The target was a YgiT-type zinc finger protein from Bacillales.

Target sequence: MSRACKCSERMSIRLRTVIYQNKVEIENVPIYYCEACGRSEVFPEVKPELTGLIGKLGAKPDKQQLPFQELSELALLMKKATDEKNKRIPVEKILEERINELLDLLLLAQSLKDEAWAEDARRRLKQISEYALSTYDFT

Starting minibinder sequence: MSLIKSFLGSPNGIKTIRKMIRWIAESSPEIRDKYKDILENWSDEEFAEYIKKMPDEEFKEDLKKLMQ

Predicted structure:
């Protein structure tokens, strides 16, 4: 995944903690960061999930820490891809393994007739598959 | 080229794509008819070559049915 800054430099990917209402630490939010000019932005692809989470927390949330990668498969992918222990593992391999895991989870949830679990697995599979289908330049 | 076609570069990646298509075929008669012989009778290598030659947009449209 790559993105060019307005300054024409290639932006890097980083994980950041977003603080909401001085109460909630939303951990591992993927952002684009430009080392040349210092601009940053949250991944457009994860903004809907982040905005939705903030909306559910409301105006007076309890103090807590929330791992964003538990809500966003793209955040999970980026967290795994940037993990030091995965330094030599291509992102393609990490993506492949996660898609396979989600397919297995979906099939299991369906066999148990657990509709809520199946819908959650399908939502997660959709998130990561859309990323896999939309990315073009990994040469 | 999409990330998902890079899966064709390994045996496990090829099997993952076959699993995705099998899952889609359970609910999509179009995909089931299109891929039935390929899924039942072709080797992983033959399958990979078929997908490699398929236009990227056609392959993407088939896989988008995963979300339906």
């Amino acid at each position: 995944m790559s993105r060019a800054c307005k300054c024409s430099e290639r932006m890097s990917i980083r994980l950041r903690t977003v603080i909401y209402q001085n109460k909630v630490e939303i951990e591992n939010v993927p952002i684009y960061y430009c080392e040349a000019c210092g601009r940053s932005e949250v991944f457009p692809e994860v903004k809907p999930e982040l905005t939705g989470l903030i909306g559910k927390l409301g105006a007076k949330p309890d103090k807590q820490q929330l791992p964003f990668q538990e809500l966003s498969e793209l955040a999970l992918l980026m967290k795994k891809a940037t993990d030091e222990k995965n330094k030599r593992i291509p992102v393609e391999k990490i993506l492949e393994e996660r898609i396979n895991e989600l397919l297995d989870l979906l099939l299991l949830a369906q066999s148990l007739k657990d509709e809520a679990w199946a819908e959650d697995a399908r939502r997660r599979l959709k998130q990561i598959s859309e990323y896999a289908l939309s990315t073009y330049d990994f040469t | 080229m999409s990330l998902i076609k890079s899966f064709l570069g390994s045996p496990n990646g090829i099997k993952t794509i076959r699993k995705m298509i099998r899952w889609i075929a359970e609910s999509s008669p179009e995909i089931r008819d299109k891929y039935k012989d390929i899924l039942e009778n072709w080797s992983d290598e033959e399958f990979a070559e078929y997908i490699k030659k398929m236009p990227d947009e056609e392959f993407k449209e088939d896989l988008k049915k995963l979300m339906q």

All structures and changes in binding were predicted by computation, and none was confirmed by measurement.

## Design 1: L3->Y/T16->H

Binder L3, in helix 1, lay against target E92, L95, Y131 and T135 and formed backbone hydrogen bonds with A132 and T135. Binder T16, in helix 2, touched target E96 and I99. In short, L3->Y/T16->H was predicted to bind worse than the starting design, which remained the current lead. No reliable complex emerged, so crowding by the two larger rings was only a possible explanation.

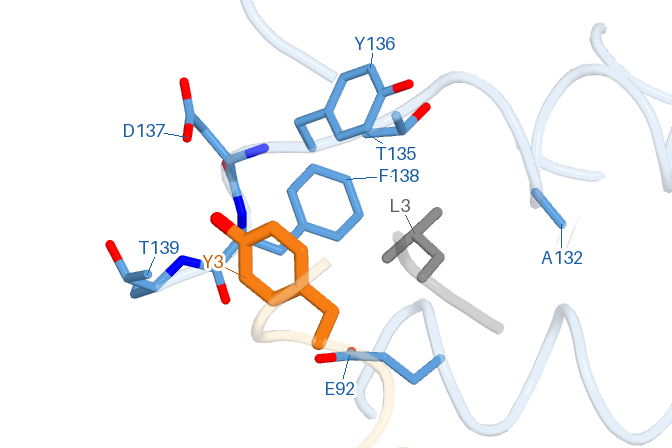
L3->Y overlaid on the earlier pose, with the old side chain in gray, the new one in orange and target residues, including E92, A132 and T135, in blue. Each close-up shows one of several predicted models, with close polar atoms joined by dashes; a bond that most other predictions lack is treated as absent in the text.

## Design 2: L3->V/F7->N

Both mutations fell in helix 1, where binder L3 and F7 shared target L95, and F7 also reached E96 and I99. Next to the current lead, the variant was predicted to bind worse. Its placement was uncertain, but a shorter side chain at position 3 and a polar one at 7 would probably cover this nonpolar patch less well.

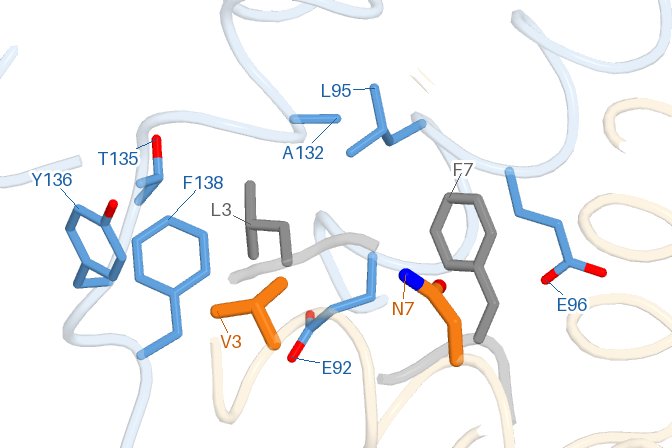
L3->V/F7->N superimposed on the earlier pose, beside target E92, L95, E96 and A132.

## Design 3: W23->K/M67->L

Binder W23, in helix 2, rested on target L106 and L107, while binder M67, in helix 5, met target K126, S129 and E130. Computationally, the variant bound comparably to the current lead, and it was not carried forward. It adopted a different pose, with K23 forming salt bridges to target E97 and E101, and L67 touching target L105 and R124. The tie therefore said little about either mutation at the original site.

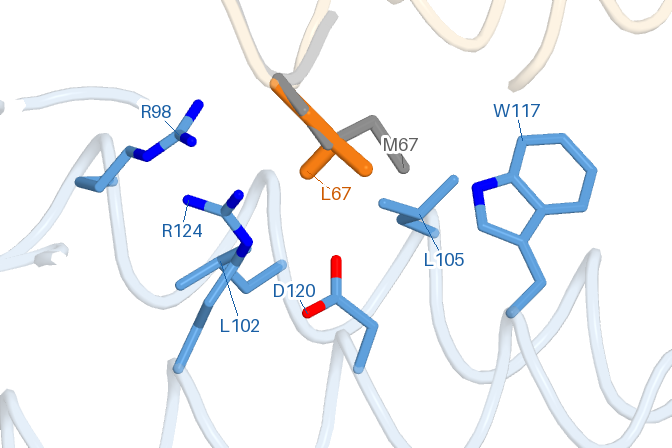
M67->L with the old binder laid onto the new pose, near target L102, L105 and R124.

## Design 4: L3->I/K19->F

Isoleucine replaced binder L3 beside target L95 and Y131. Phenylalanine replaced K19 of helix 2, which touched target L103, hydrogen-bonded to N100 and formed a salt bridge with D104. The pair was expected to disfavor complex formation. No dependable pose was obtained, although phenylalanine could supply neither polar interaction, and isoleucine's branching near the backbone may have fitted poorly.

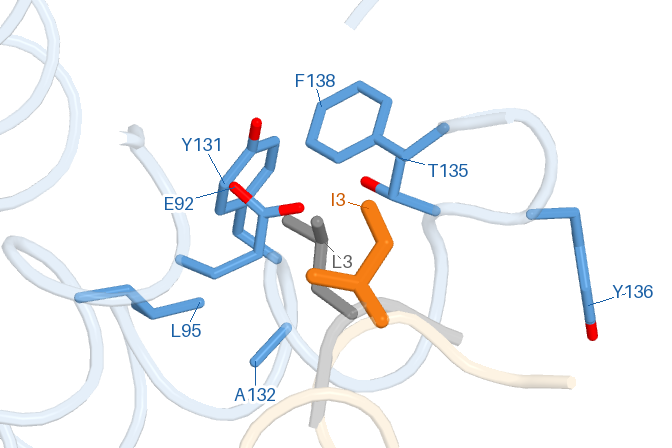
L3->I placed on the earlier pose, among target E92, L95, Y131 and T135.

## Design 5: E57->P/K60->R

In binder helix 5, E57 had no consistent contact with the target, whereas K60 hydrogen-bonded to target Y136. With E57->P/K60->R in place, the binder was predicted to bind less well. Its contacts could not be established. Proline lacks the backbone amide hydrogen used in helical bonding and may have disturbed the helix, but an effect of arginine could not be excluded.

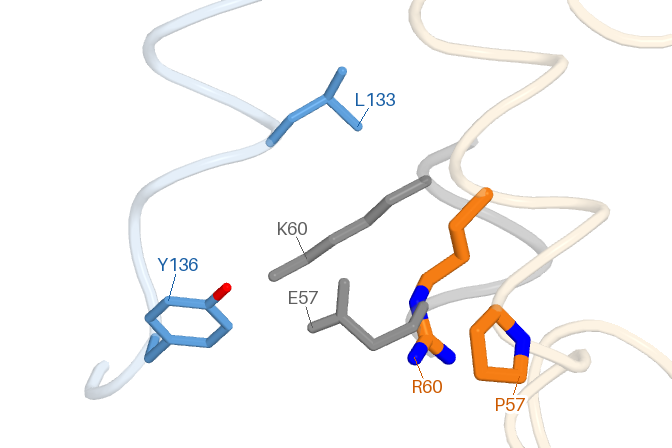
E57->P/K60->R overlaid on the earlier pose, with target L133 and Y136.

## Design 6: F7->V/K19->A

This design shortened binder F7, which covered target L95, E96 and I99, and binder K19, which engaged target N100, L103 and D104. Predicted recognition of the target was poorer. The bound arrangement was unresolved. Valine, though hydrophobic, may have lacked the necessary reach, and alanine could not preserve the salt bridge.

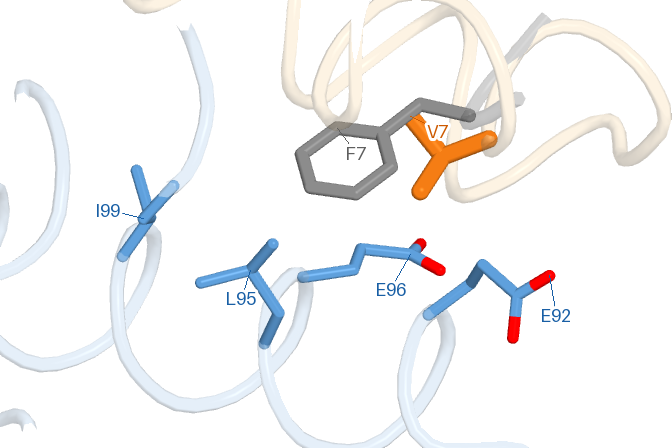
F7->V superimposed on the earlier pose, facing target E92, L95, E96 and I99.

## Design 7: F7->R/K19->N

Arginine replaced binder F7 over target L95, E96 and I99, and asparagine replaced binder K19 opposite target D104. The predicted result was weaker binding, and no trustworthy pose was found. Any attraction between arginine and the nearby target glutamates may have been outweighed by placing a charge on nonpolar surface and removing the one that paired with D104.

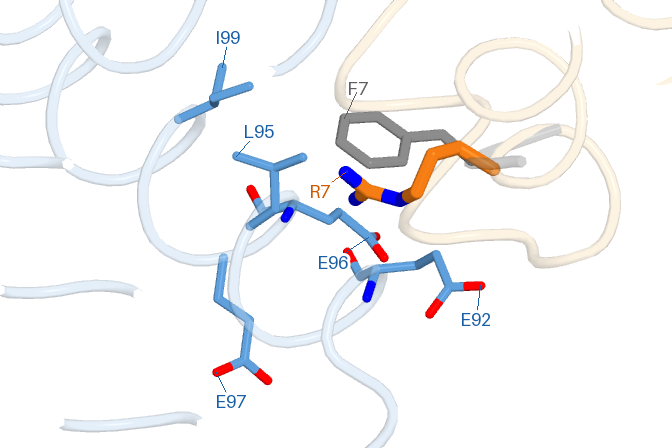
F7->R set on the earlier pose, near target E92, L95, E96 and I99.

## Design 8: S2->T/W23->L

Binder S2, in the N-terminal loop, touched target L133, and binder W23 spanned target L106 and L107. Compared with the current lead, S2->T/W23->L was predicted to bind far better, and it became the new lead.

Binder T2 only grazed target A132, L133 and T135 to D137, L23 retained target L106, and binder L3 lost its backbone hydrogen bond to target A132. These contacts did not explain the gain. Leucine may have fitted the target helix more easily than bulky tryptophan, but neither mutation was tested alone.

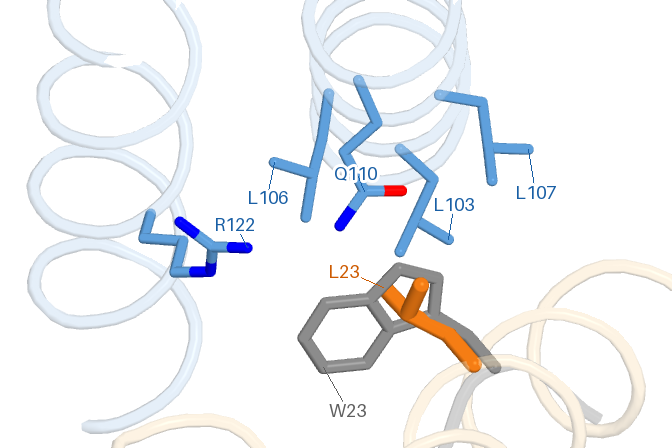
W23->L beside target L103, L106, L107, Q110 and R122.

## Design 9: M20->A/L23->Q

Along binder helix 2, M20 contacted target I99 and L103, and L23 contacted target L106. In the computation, the variant compared very unfavorably with the current lead and could not be placed reliably. Truncating one side chain and making the other polar probably stripped much of the cover from this hydrophobic stripe of the target.

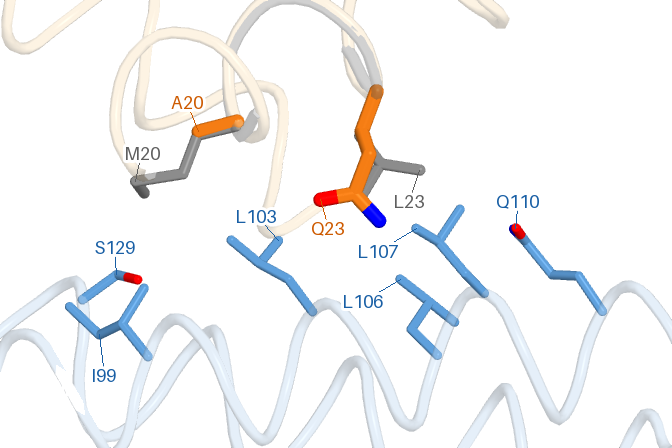
M20->A/L23->Q overlaid on the earlier pose, along target I99, L103, L106 and L107.

## Design 10: I4->L/F7->M

In helix 1, binder I4 touched target A132 and L133 and shared a backbone hydrogen bond with A132, while binder F7 lay over target L95, E96 and I99. I4->L/F7->M was expected to favor complex formation, and both mutations were carried forward.

The new residues kept the same partners. Elsewhere, binder L3 reached target V91 and regained its backbone bond to A132, binder T16 gained a hydrogen bond to target N100, and binder M67 lost contact with target S129. The more adaptable side chains may have let helix 1 settle more closely.

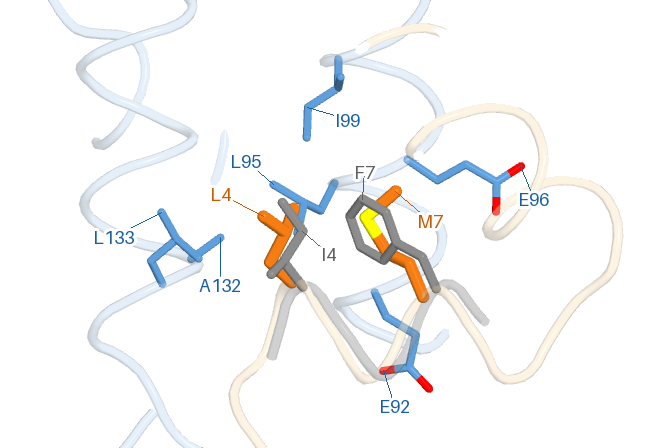
I4->L/F7->M against target L95, E96, I99, A132 and L133.

## Design 11: M7->H/F59->V

Binder M7 sat on target L95, E96 and I99, and binder F59, in helix 5, leaned on target L133. With both replaced, modelled binding was far worse. No convincing complex was available to show why, but a polar ring and a much smaller side chain could have weakened two hydrophobic patches at once.

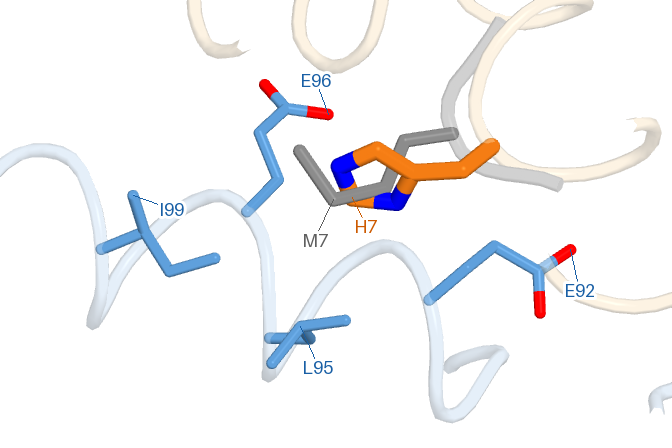
M7->H superimposed on the earlier pose, next to target E92, L95, E96 and I99.

## Design 12: L4->M/S6->H

Binder L4 contacted target A132 and L133, while S6, also in helix 1, only brushed target E92 and D137. In the L4->M/S6->H variant, modelled recognition was better, making it the current lead.

Binder M4 kept the earlier contacts and extended to target I99 and S129, and binder H6 rested against target E92. Binder L3 gained target Y131, although hydrogen bonds from binder M1 and K19 to target D137 and N100, respectively, were lost. Methionine's reach across the site and histidine's added contact could each have contributed.

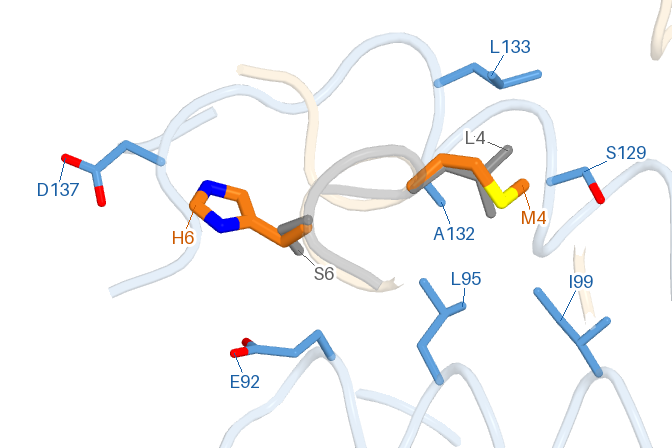
L4->M/S6->H with target E92, I99, S129, A132 and L133.

## Design 13: T16->M/M20->L

In helix 2, binder T16 touched target I99 and hydrogen-bonded to N100, and binder M20 covered target I99 and L103. In brief, predicted binding was worse, and the lead was unchanged.

Binder M16 met the same target residues without the hydrogen bond, while L20 additionally reached target L125. Despite gains near the binder's termini, L3 lost target V91 and E92, and M4 lost target I99. The missing polar bond and a loosened helix 1 may have outweighed the additions.

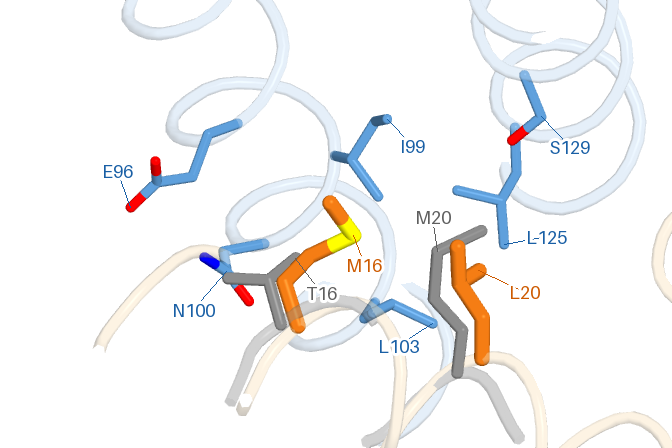
T16->M/M20->L opposite target I99, N100, L103 and L125.

## Design 14: T2->L/M4->I

Binder T2 lay against target L133 and Y136, and binder M4, here returned to isoleucine, bridged target I99, S129, A132 and L133. Relative to the current lead, the variant was expected to bind worse.

Binder L2 retained only target L133, and I4 only target A132. Binder L3 exchanged contacts with target V91 and E92 for Y136, and its backbone bond to A132 for one to S134. Although binder K19 regained its bond to target N100, the pattern suggested that the N-terminal segment had slipped.

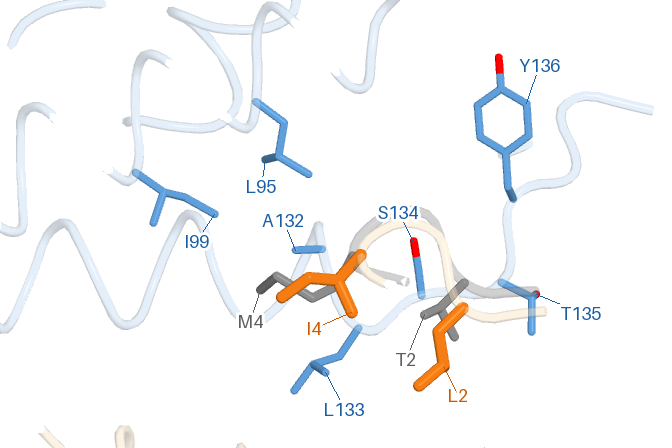
T2->L/M4->I near target I99, A132, L133, S134 and Y136.

## Design 15: L3->Q/G13->A

Binder L3 was nestled among target V91, E92, L95, Y131 and A132, whereas G13, in binder helix 2, scarcely met target E96. Computed binding was far less favorable than for the current lead, with no well-defined pose. Burying a polar amide in a largely hydrophobic pocket was a likely cost, although the added methyl group at position 13 might also have caused crowding.

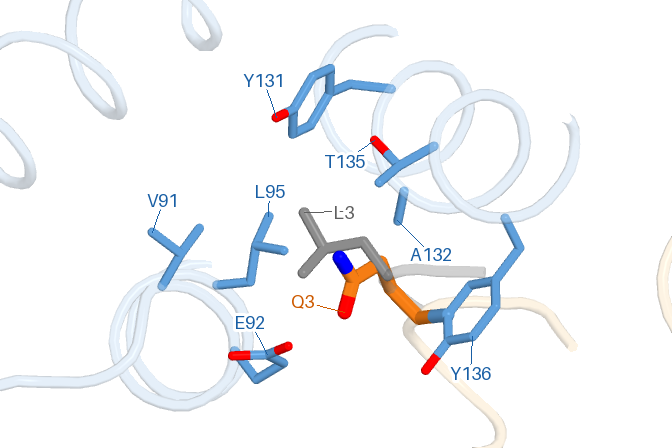
L3->Q placed on the earlier pose, among target V91, E92, L95, Y131 and A132.

## Design 16: M4->Y/L63->G

Binder M4 stretched between target I99 and L133, and binder L63, in helix 5, also touched L133. M4->Y/L63->G was predicted to disfavor complex formation strongly, and the lead was retained. The bound geometry remained uncertain. Tyrosine may have been too bulky, while glycine removed a hydrophobic side chain and probably destabilized the helix.

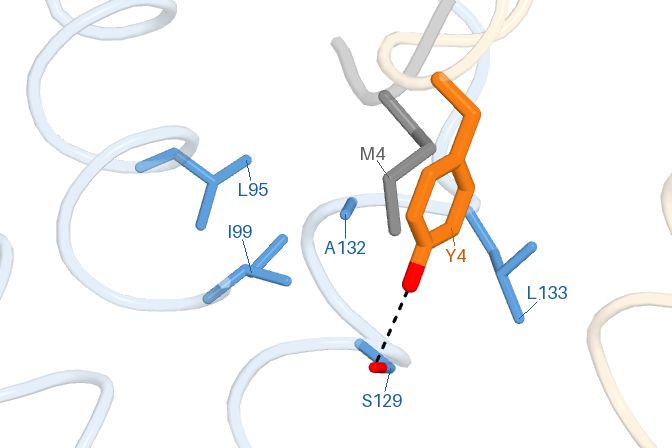
M4->Y overlaid on the earlier pose, beside target L95, I99, S129, A132 and L133.

## What the predictions favored

Design 12 ranked highest, with predicted binding far better than that of the starting design. Relative to the start, it carried S2->T/I4->M/S6->H/F7->M/W23->L.

Final sequence: MTLMKHMLGSPNGIKTIRKMIRLIAESSPEIRDKYKDILENWSDEEFAEYIKKMPDEEFKEDLKKLMQ

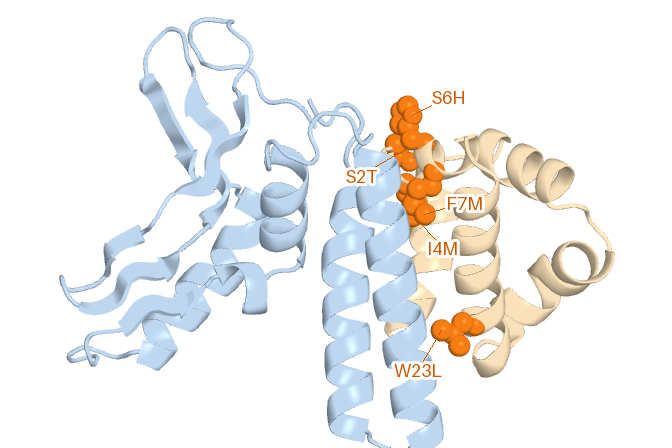
The whole final complex, with the target in pale blue, the binder in pale orange and side chains differing from the start as orange spheres.

Because mutations came in pairs, preferences at single positions remained inferences. In binder helix 1, the predictions favored leucine at 3, beside target V91, L95 and Y131, with its backbone bonded to A132 and T135. Flexible, nonpolar methionines suited positions 4 and 7, both reaching target I99. Threonine at 2 and histidine at 6 accompanied them, touching target Y136 and E92, respectively.

In helix 2, the favored arrangement placed hydrophobic binder M20 and L23 along target I99, L103 and L106, with a hydrogen bond from binder T16 to target N100 and a salt bridge from binder K19 to target D104. In helix 5, binder F59, K60 and L63 gathered around target L133, binder L66 and M67 met target L125 and K126, and binder D56 hydrogen-bonded to target Y136.

The predictions disfavored designs with polar residues at binder positions 3 or 7, tyrosine or β-branched side chains at 3 or 4, truncations at 7, 20, 59 or 63, loss of the polar interactions at 16 or 19, or proline or glycine in helix 5.